Side-chain replacements in a minibinder against an Mrr domain protein

The site poses a problem of mixed chemistry: a binder must cover aromatic and aliphatic side chains while satisfying the charged groups and exposed backbone of the loops around them. The target is a type IV restriction endonuclease Mrr domain-containing protein from Hyphomicrobiales. All structures and binding outcomes here are computed predictions, not measurements.

Target sequence: MPQEVVRRWGLDARASFRLIGEQIDGSFEHRGTVYLIEAKWTNARTDAASLRSFQEKAGDGFEGTRGLFVSYSGFTVEGLHAFNAKRVILMDGMDVFHALWRRISLDEVIAAKFRRGTEERRPLIQVSELFPQ

Starting binder, 90 residues: MKRLEYEMPVGDILVKIIIEEIDEKKIRVIIEFDGKRVERILDASLGIAGASKDIKEILKEVKEKNPKNSSPIIIILALALPVLIDALKQ

The two are predicted to dock like this:
């Protein structure tokens, strides 16, 4: 049996999801915190209306519920400027790419983005900045 | 001729993703997990725009083959497949 800690690129708790068009909507639990997730792989950047809708859904959740919004094609400038949710973090395709290539687990990305992104009000603080090497 | 292989553990299951070019327009996506296999040939000549519906169908088939344990795998594949497909075409 390996004596080293094996890094996992995955969620290790209860999860649910729905497939809707070219996206998933769902939830998962991570370290006792429930996350709402929306992940889109369409060719369009996610706009302000979509982000507001997700913010409201996350805000209607239990106290302590967080949100993770992943948009492979990224976000519009107007969407990012209008975004103000304190408990939602964002990822774009470059974030996912860097995490995969550098073998940074999803839970490490979530923790780093939540800590720095929420405290600095930078919900799309990039993986490349959070993990500079 | 291009081929990408990526392995990731999701819980106790090792998920292997293989993406290979067949010709200028078509790629083969193979997902191996828990002794099962999903394979789909798709048109990725326009990047994600051409492959987005096929990604949904791959995820459906993975769910059908492993309904008890598919949710974490489905979430991770939804994040990884668009990135890996696009990386192959770059």
């Amino acid at each position: 049996m390996p004596q080293e800690v094996v890094r996992r690129w995955g969620l290790d708790a209860r999860a649910s999801f729905r497939l809707i068009g070219e996206q998933i909507d769902g939830s998962f639990e991570h370290r006792g915190t429930v996350y709402l997730i929306e992940a889109k792989w369409t060719n369009a950047r996610t706009d302000a209306a979509s982000l507001r809708s997700f913010q409201e859904k996350a805000g209607d959740g239990f106290e302590g519920t967080r949100g993770l919004f992943v948009s492979y094609s990224g976000f519009t400038v107007e969407g990012l400027h209008a975004f103000n949710a304190k408990r939602v973090i964002l990822m774009d395709g470059m974030d996912v790419f860097h995490a995969l290539w550098r073998r940074i687990s999803l839970d490490e990305v979530i923790a780093a983005k939540f800590r720095r992104g929420t405290e600095e009000r930078r919900p799309l603080i990039q993986v490349s900045e959070l993990f500079p090497q | 001729m291009k081929r990408l292989e990526y392995e990731m553990p999701v819980g106790d299951i090792l998920v292997k993703i293989i993406i290979e070019e067949i010709d200028e327009k078509k790629i083969r996506v193979i997902i191996e997990f828990d002794g099962k296999r999903v394979e789909r040939i798709l048109d990725a000549s326009l990047g994600i725009a051409g492959a987005s519906k096929d990604i949904k169908e791959i995820l459906k088939e993975v769910k059908e083959k492993n309904p008890k344990n598919s949710s974490p795998i489905i979430i991770i594949l939804a994040l990884a497949l668009p990135v890996l497909i696009d990386a192959l075409k770059q």

The binder lays helix 2 across target W9, F17, W41, Y72 and L100. Helix 1 also covers target W41, and strand 1 runs beside target R8 and R103. Each trial modifies the parent sequence, meaning the best design so far. Residues belong to the binder unless identified as the target's.

Trial 1. Consider I48Y, S52R and K63M in helix 1, with I75H in helix 2. Relative to the parent sequence, predicted affinity is greatly lowered. The original residues meet target Y72, E22, F17 and L11, respectively, whereas the variant cannot be placed reliably on the target. A polar histidine in nonpolar surroundings or added bulk on helix 1 could be responsible, but the effects cannot be separated.

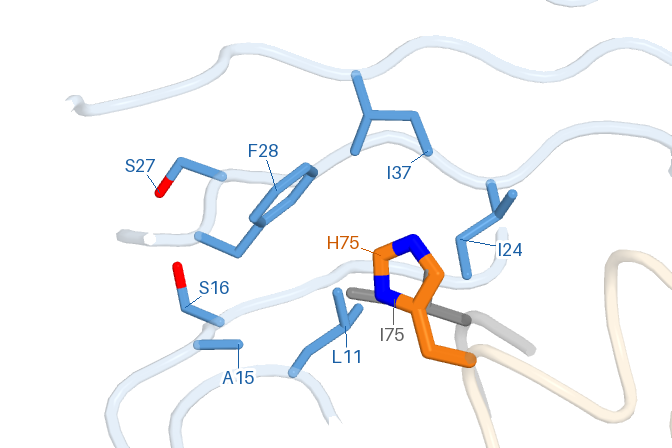
I75H near target L11, I24, F28 and I37, with the old side chain gray, the new one orange and target residues blue. Here and below, any dashes link polar atoms that lie close in one sampled model; the text goes by what most predictions agree on, which may be fewer bonds.

Trial 2. Judged against the parent sequence, the variant with E7D, P9E, S71T and A78Q has a looser predicted hold. On strand 1, E9 gains a salt bridge to target R8, but D7 lacks the backbone hydrogen bond that E7 makes to target R103. On helix 2, T71 loses serine's hydrogen bond to the backbone of target A15, and Q78 puts a polar amide against target I24. These costs apparently outweigh the new charge pair.

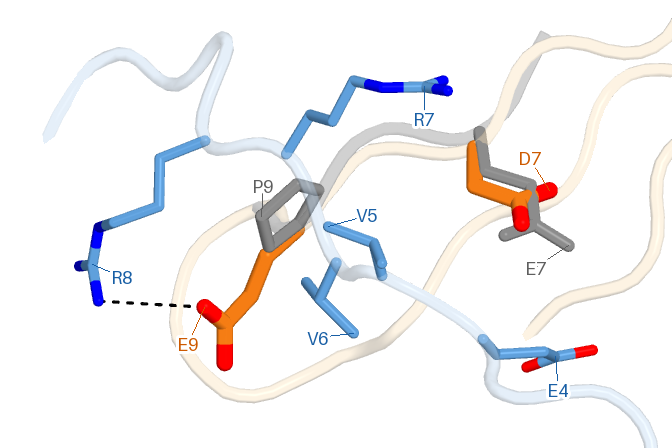
P9E and E7D beside target V5, V6, R7 and R8.

Trial 3. The combination of I55D, S70F, S71Q and A78F is a large predicted loss for binding. In the parent, I55 of helix 1 and A78 of helix 2 both rest on target W41, while S70 and S71 lie near target F17. No dependable complex emerges for the variant. A carboxylate beside the indole and a phenyl ring in a methyl group's space are both plausible causes.

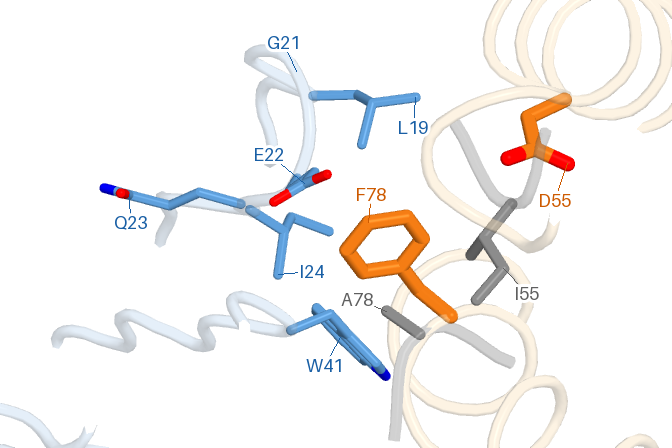
A78F and I55D near target L19, I24 and W41.

Trial 4. The binder with A78I is expected to bind less avidly than the parent sequence. Alanine touches target I24 and W41; isoleucine keeps the former and reaches target F17, and new hydrogen bonds run from the helix 2 backbone to target Y72. However, I48, L59 and K63 lose contact with target Y72, L19 and F17, respectively. The larger, branched side chain may wedge helix 1 out of position.

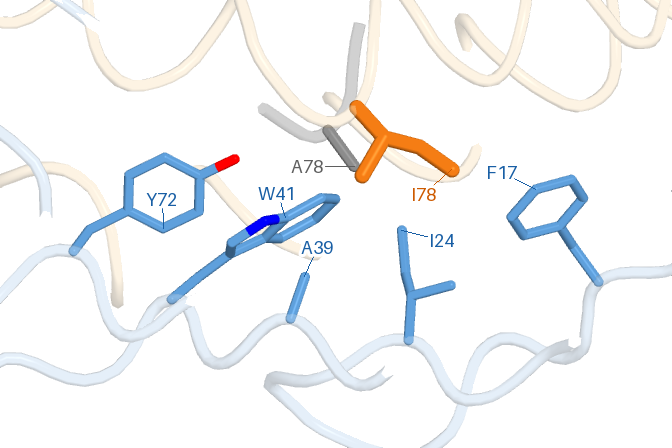
A78I among target F17, I24, W41 and Y72.

Trial 5. Consider L84A, late in helix 2: predicted affinity falls below that of the parent sequence. Leucine lies against target L100 and W101, and alanine reaches neither consistently. The backbone hydrogen bond from E7 to target R103 also disappears. Although L79 picks up target I37, the result suggests that leucine's hydrophobic coverage is worth keeping.

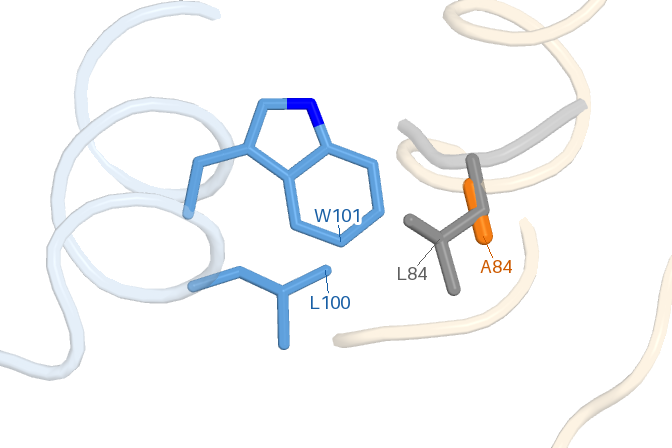
L84A beside target L100 and W101.

Trial 6. With Y6I, P9I, S70V and A80M, the modelled hold on the target is looser than that of the parent sequence. Y6 hydrogen-bonds to the backbone of target L100 and leans on target R103, whereas I6, with no hydroxyl, only grazes target L100. E7 loses its bond to target R103 as well. I9 adds backbone pairing with target R7 and W9, M80 stays on target L100, and V70 makes no lasting contact. Losing the tyrosine is a reasonable explanation, though it is not tested alone.

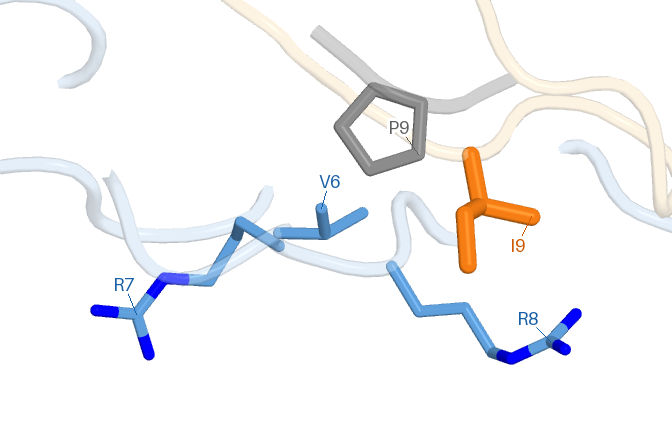
P9I alongside target V6, R7 and R8.

Trial 7. P82M, in helix 2, is a large loss for computed binding. Methionine touches target W41 and Y72 just as proline does, yet I55 parts from target W41 and V83 from target Y72. Proline's compact ring often fits well against aromatic faces, and here it may also shape the helix so that other residues can reach them.

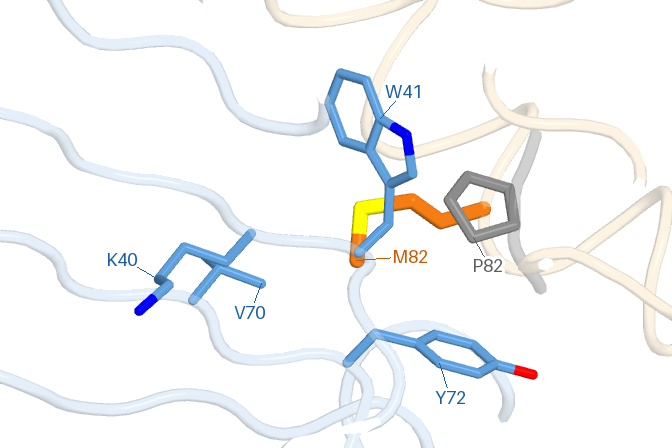
P82M near target W41, V70 and Y72.

Trial 8. The binder with I48A, A49E, S52R and K63R, all in helix 1, is predicted to bind far less avidly than the parent sequence. E49 gains a hydrogen bond to target N43, R52 forms a salt bridge with target E22, and R63 stays on target F17. Meanwhile, positions 48 and 86 stop packing against target Y72, and position 52 loses its backbone hydrogen bond to target W41. The new polar pairs, which compete with water, seem a poor exchange for a close fit around these aromatic residues.

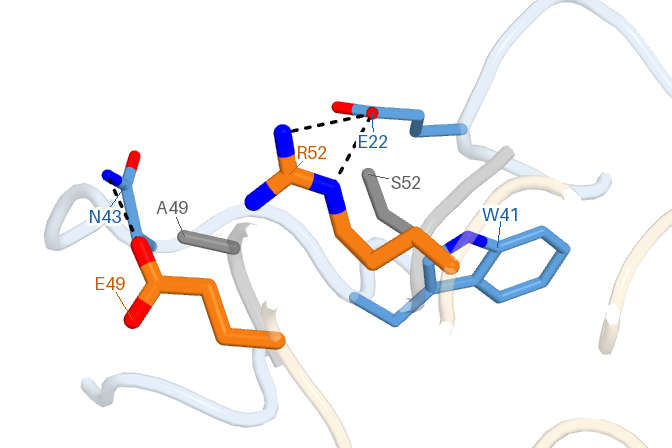
S52R and A49E with target E22, W41 and N43.

Trial 9. Consider I76F, in helix 2. Relative to the parent sequence, predicted affinity is raised. Both side chains contact target W9, but with phenylalanine the strand 1 region engages more fully: M8 meets target R8, V10 meets target W9, and P9 pairs with that tryptophan's backbone. The broader ring may seat the indole better between helix and strand. I76F is carried forward.

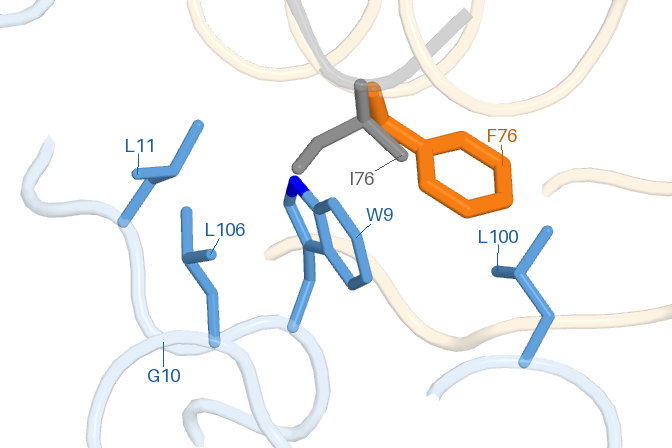
I76F among target W9, L11, L100 and L106.

Trial 10. Judged against the new parent sequence, the variant with E7F, L59K, A78Q and D86G has a far looser predicted hold. Its position on the target is uncertain, so only the old contacts offer clues. L59 and A78 cover target L19 and I24, nonpolar partners ill suited to lysine and glutamine. Glycine removes the carboxylate that hydrogen-bonds to target Y72 and may weaken helix 2. No single cause can be assigned.

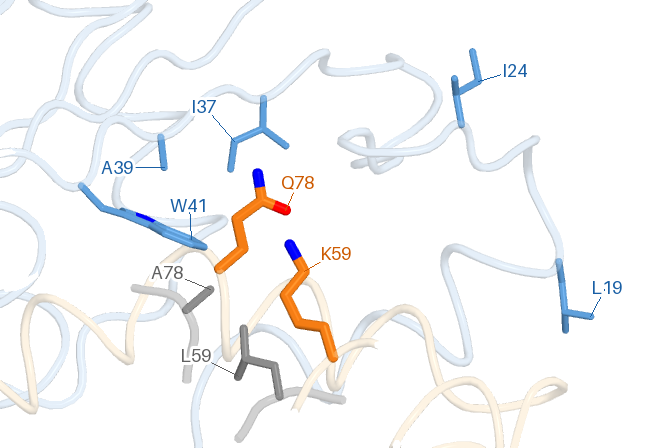
A78Q and L59K near target L19, I24 and W41.

Trial 11. I75L is roughly binding-neutral in the prediction. This helix 2 side chain moves from target L11 to target W9 and F17, while K63 and I74 lose target F17 and K60 loses target L19. The isomer appears to redistribute hydrophobic contact without a net benefit, and the parent sequence stands.

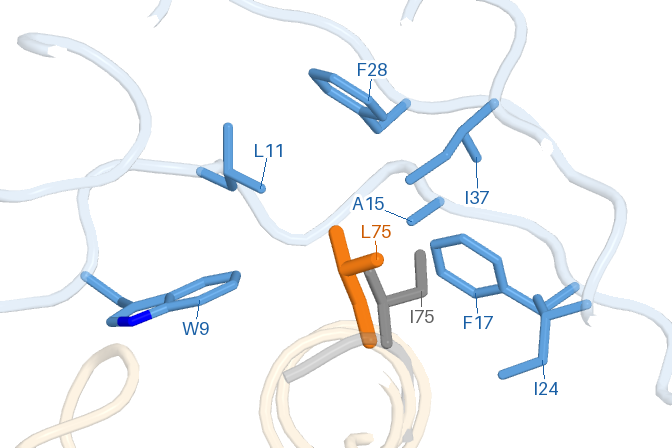
I75L among target W9, L11, F17 and F28.

Trial 12. The binder with A87V is expected to bind about as avidly as the parent sequence. At the end of helix 2, alanine has no persistent partner in this parent, whereas valine reaches target F97 and W101. L84 loses target L100, however, which may cancel the gain. The replacement is not kept.

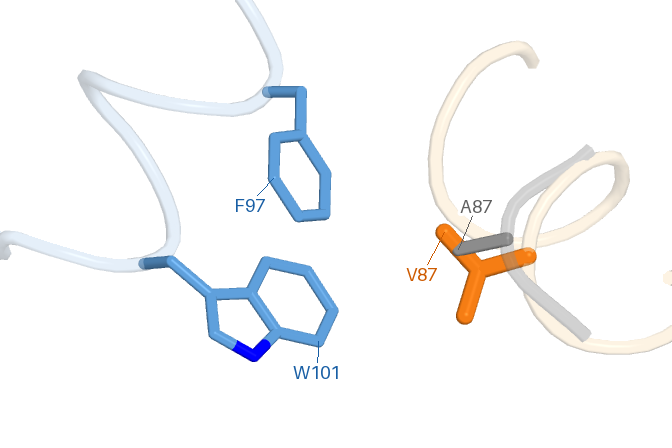
A87V beside target F97 and W101.

Trial 13. Consider L42F, in strand 4: predicted affinity is neither appreciably raised nor lowered. Neither side chain engages the target, so the ring adds no interface. Elsewhere, A49 gains target N43, while K56 and K60 lose contacts with target G21 and L19, apparently to little net effect. The parent sequence is retained.

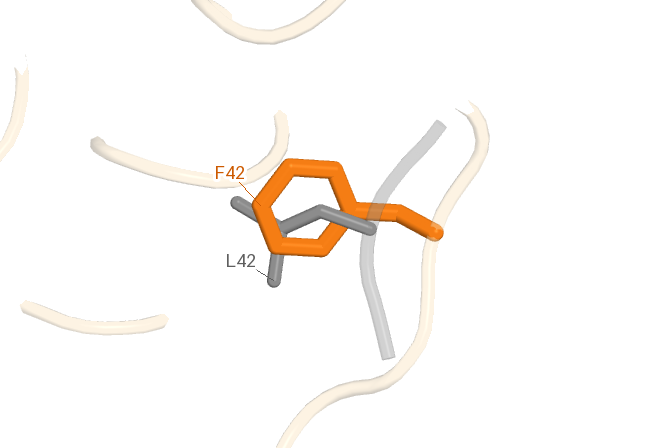
L42F, with no target residue close enough to be drawn.

Trial 14. The L46E variant's modelled hold is about as firm as that of the parent sequence. This loop position only brushes target N43 with either side chain. The added charge can probably stay in water, which would explain why so large a chemical change is tolerated. Leucine remains.

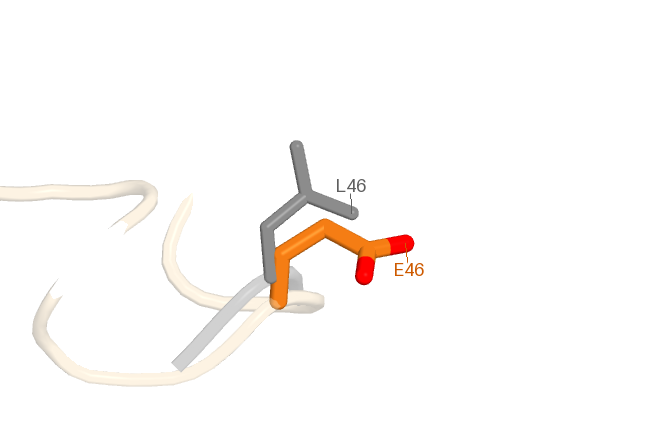
L46E, with no target residue within drawing range.

Trial 15. Together, M8R, G47D, N69R and I75L are a large predicted gain for binding. On strand 1, arginine keeps methionine's packing against target R8 and W9 and adds hydrogen bonds to the backbone of target R7, R8, A99 and I104. Its guanidinium group suits backbone carbonyls and may tie these segments together despite the like charge of target R103 nearby. In the loops, D47 gains a hydrogen bond to target N43, while position 69 still has no steady partner. L75 exchanges target L11 for target F17, F28 and I37. The arginine is an attractive explanation, but only I75L has been tested alone, with little effect, so credit belongs to the set. All four replacements are carried forward.

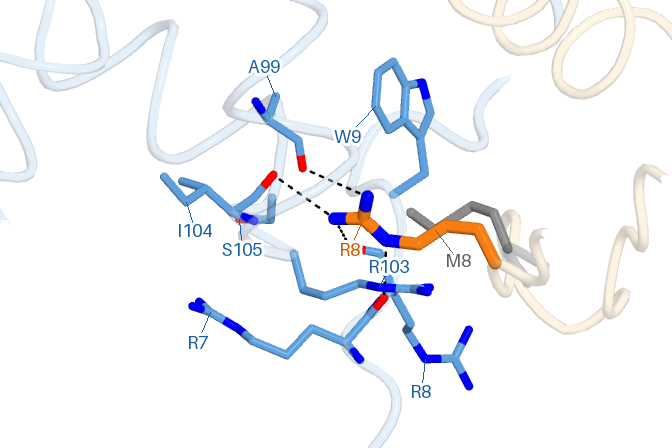
M8R among target R7, R8, W9, A99, R103 and I104.

Trial 16. The binder with L75F is predicted to bind less avidly than the updated parent sequence. Phenylalanine touches target F17, F28 and I37, as leucine does. A87 loses target W101, and binder R8 gains a hydrogen bond to the backbone of target R103. These contacts do not clearly explain the decline; the rigid ring may simply fit less well.

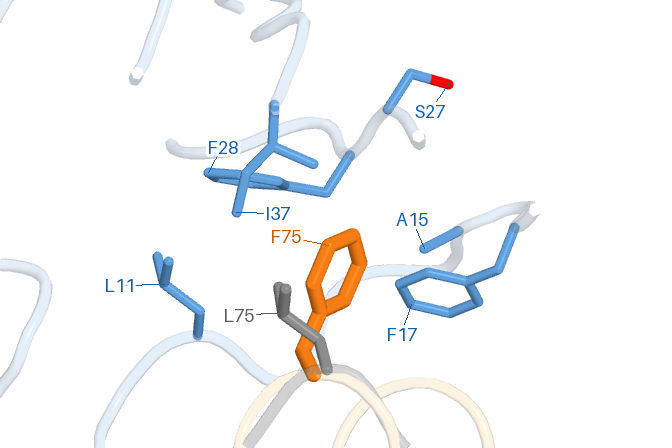
L75F among target F17, F28 and I37.

The best design overall comes from trial 15. It carries M8R, G47D, N69R, I75L and I76F, has a confidently modelled interface, and is predicted to bind far better than the starting binder.

Final sequence: MKRLEYERPVGDILVKIIIEEIDEKKIRVIIEFDGKRVERILDASLDIAGASKDIKEILKEVKEKNPKRSSPIILFLALALPVLIDALKQ

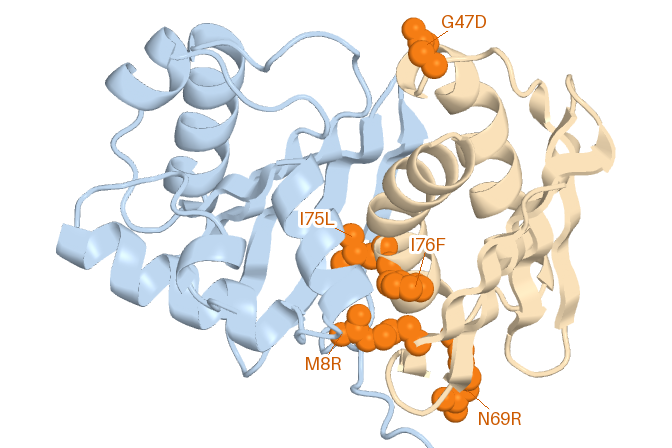
The final complex, with the target pale blue, the binder pale orange and side chains that differ from the start as orange spheres.

The predictions favor a closely fitted, largely hydrophobic face on helix 2: phenylalanine at 76 against target W9, a small alanine at 78 by target I24, proline at 82 against target W41 and Y72, and leucine at 84 over target L100 and W101. Position 75 does best with an aliphatic side chain. L79 and V83 also pack in this interface but are never varied. On helix 1, nonpolar I48, I55 and L59 appear preferable, although that evidence comes from combined replacements.

Around this core, the favored design hydrogen-bonds to the target backbone through Y6, R8 and S71, and to target N43 and Y72 through D47 and D86, though none of these is tested singly. Positions 42, 46 and 87 tolerate the replacements tried. The predictions disfavor added bulk at 75, 78 or 82, a shortened side chain at 84, and new salt bridges that come at the expense of existing packing or backbone hydrogen bonds.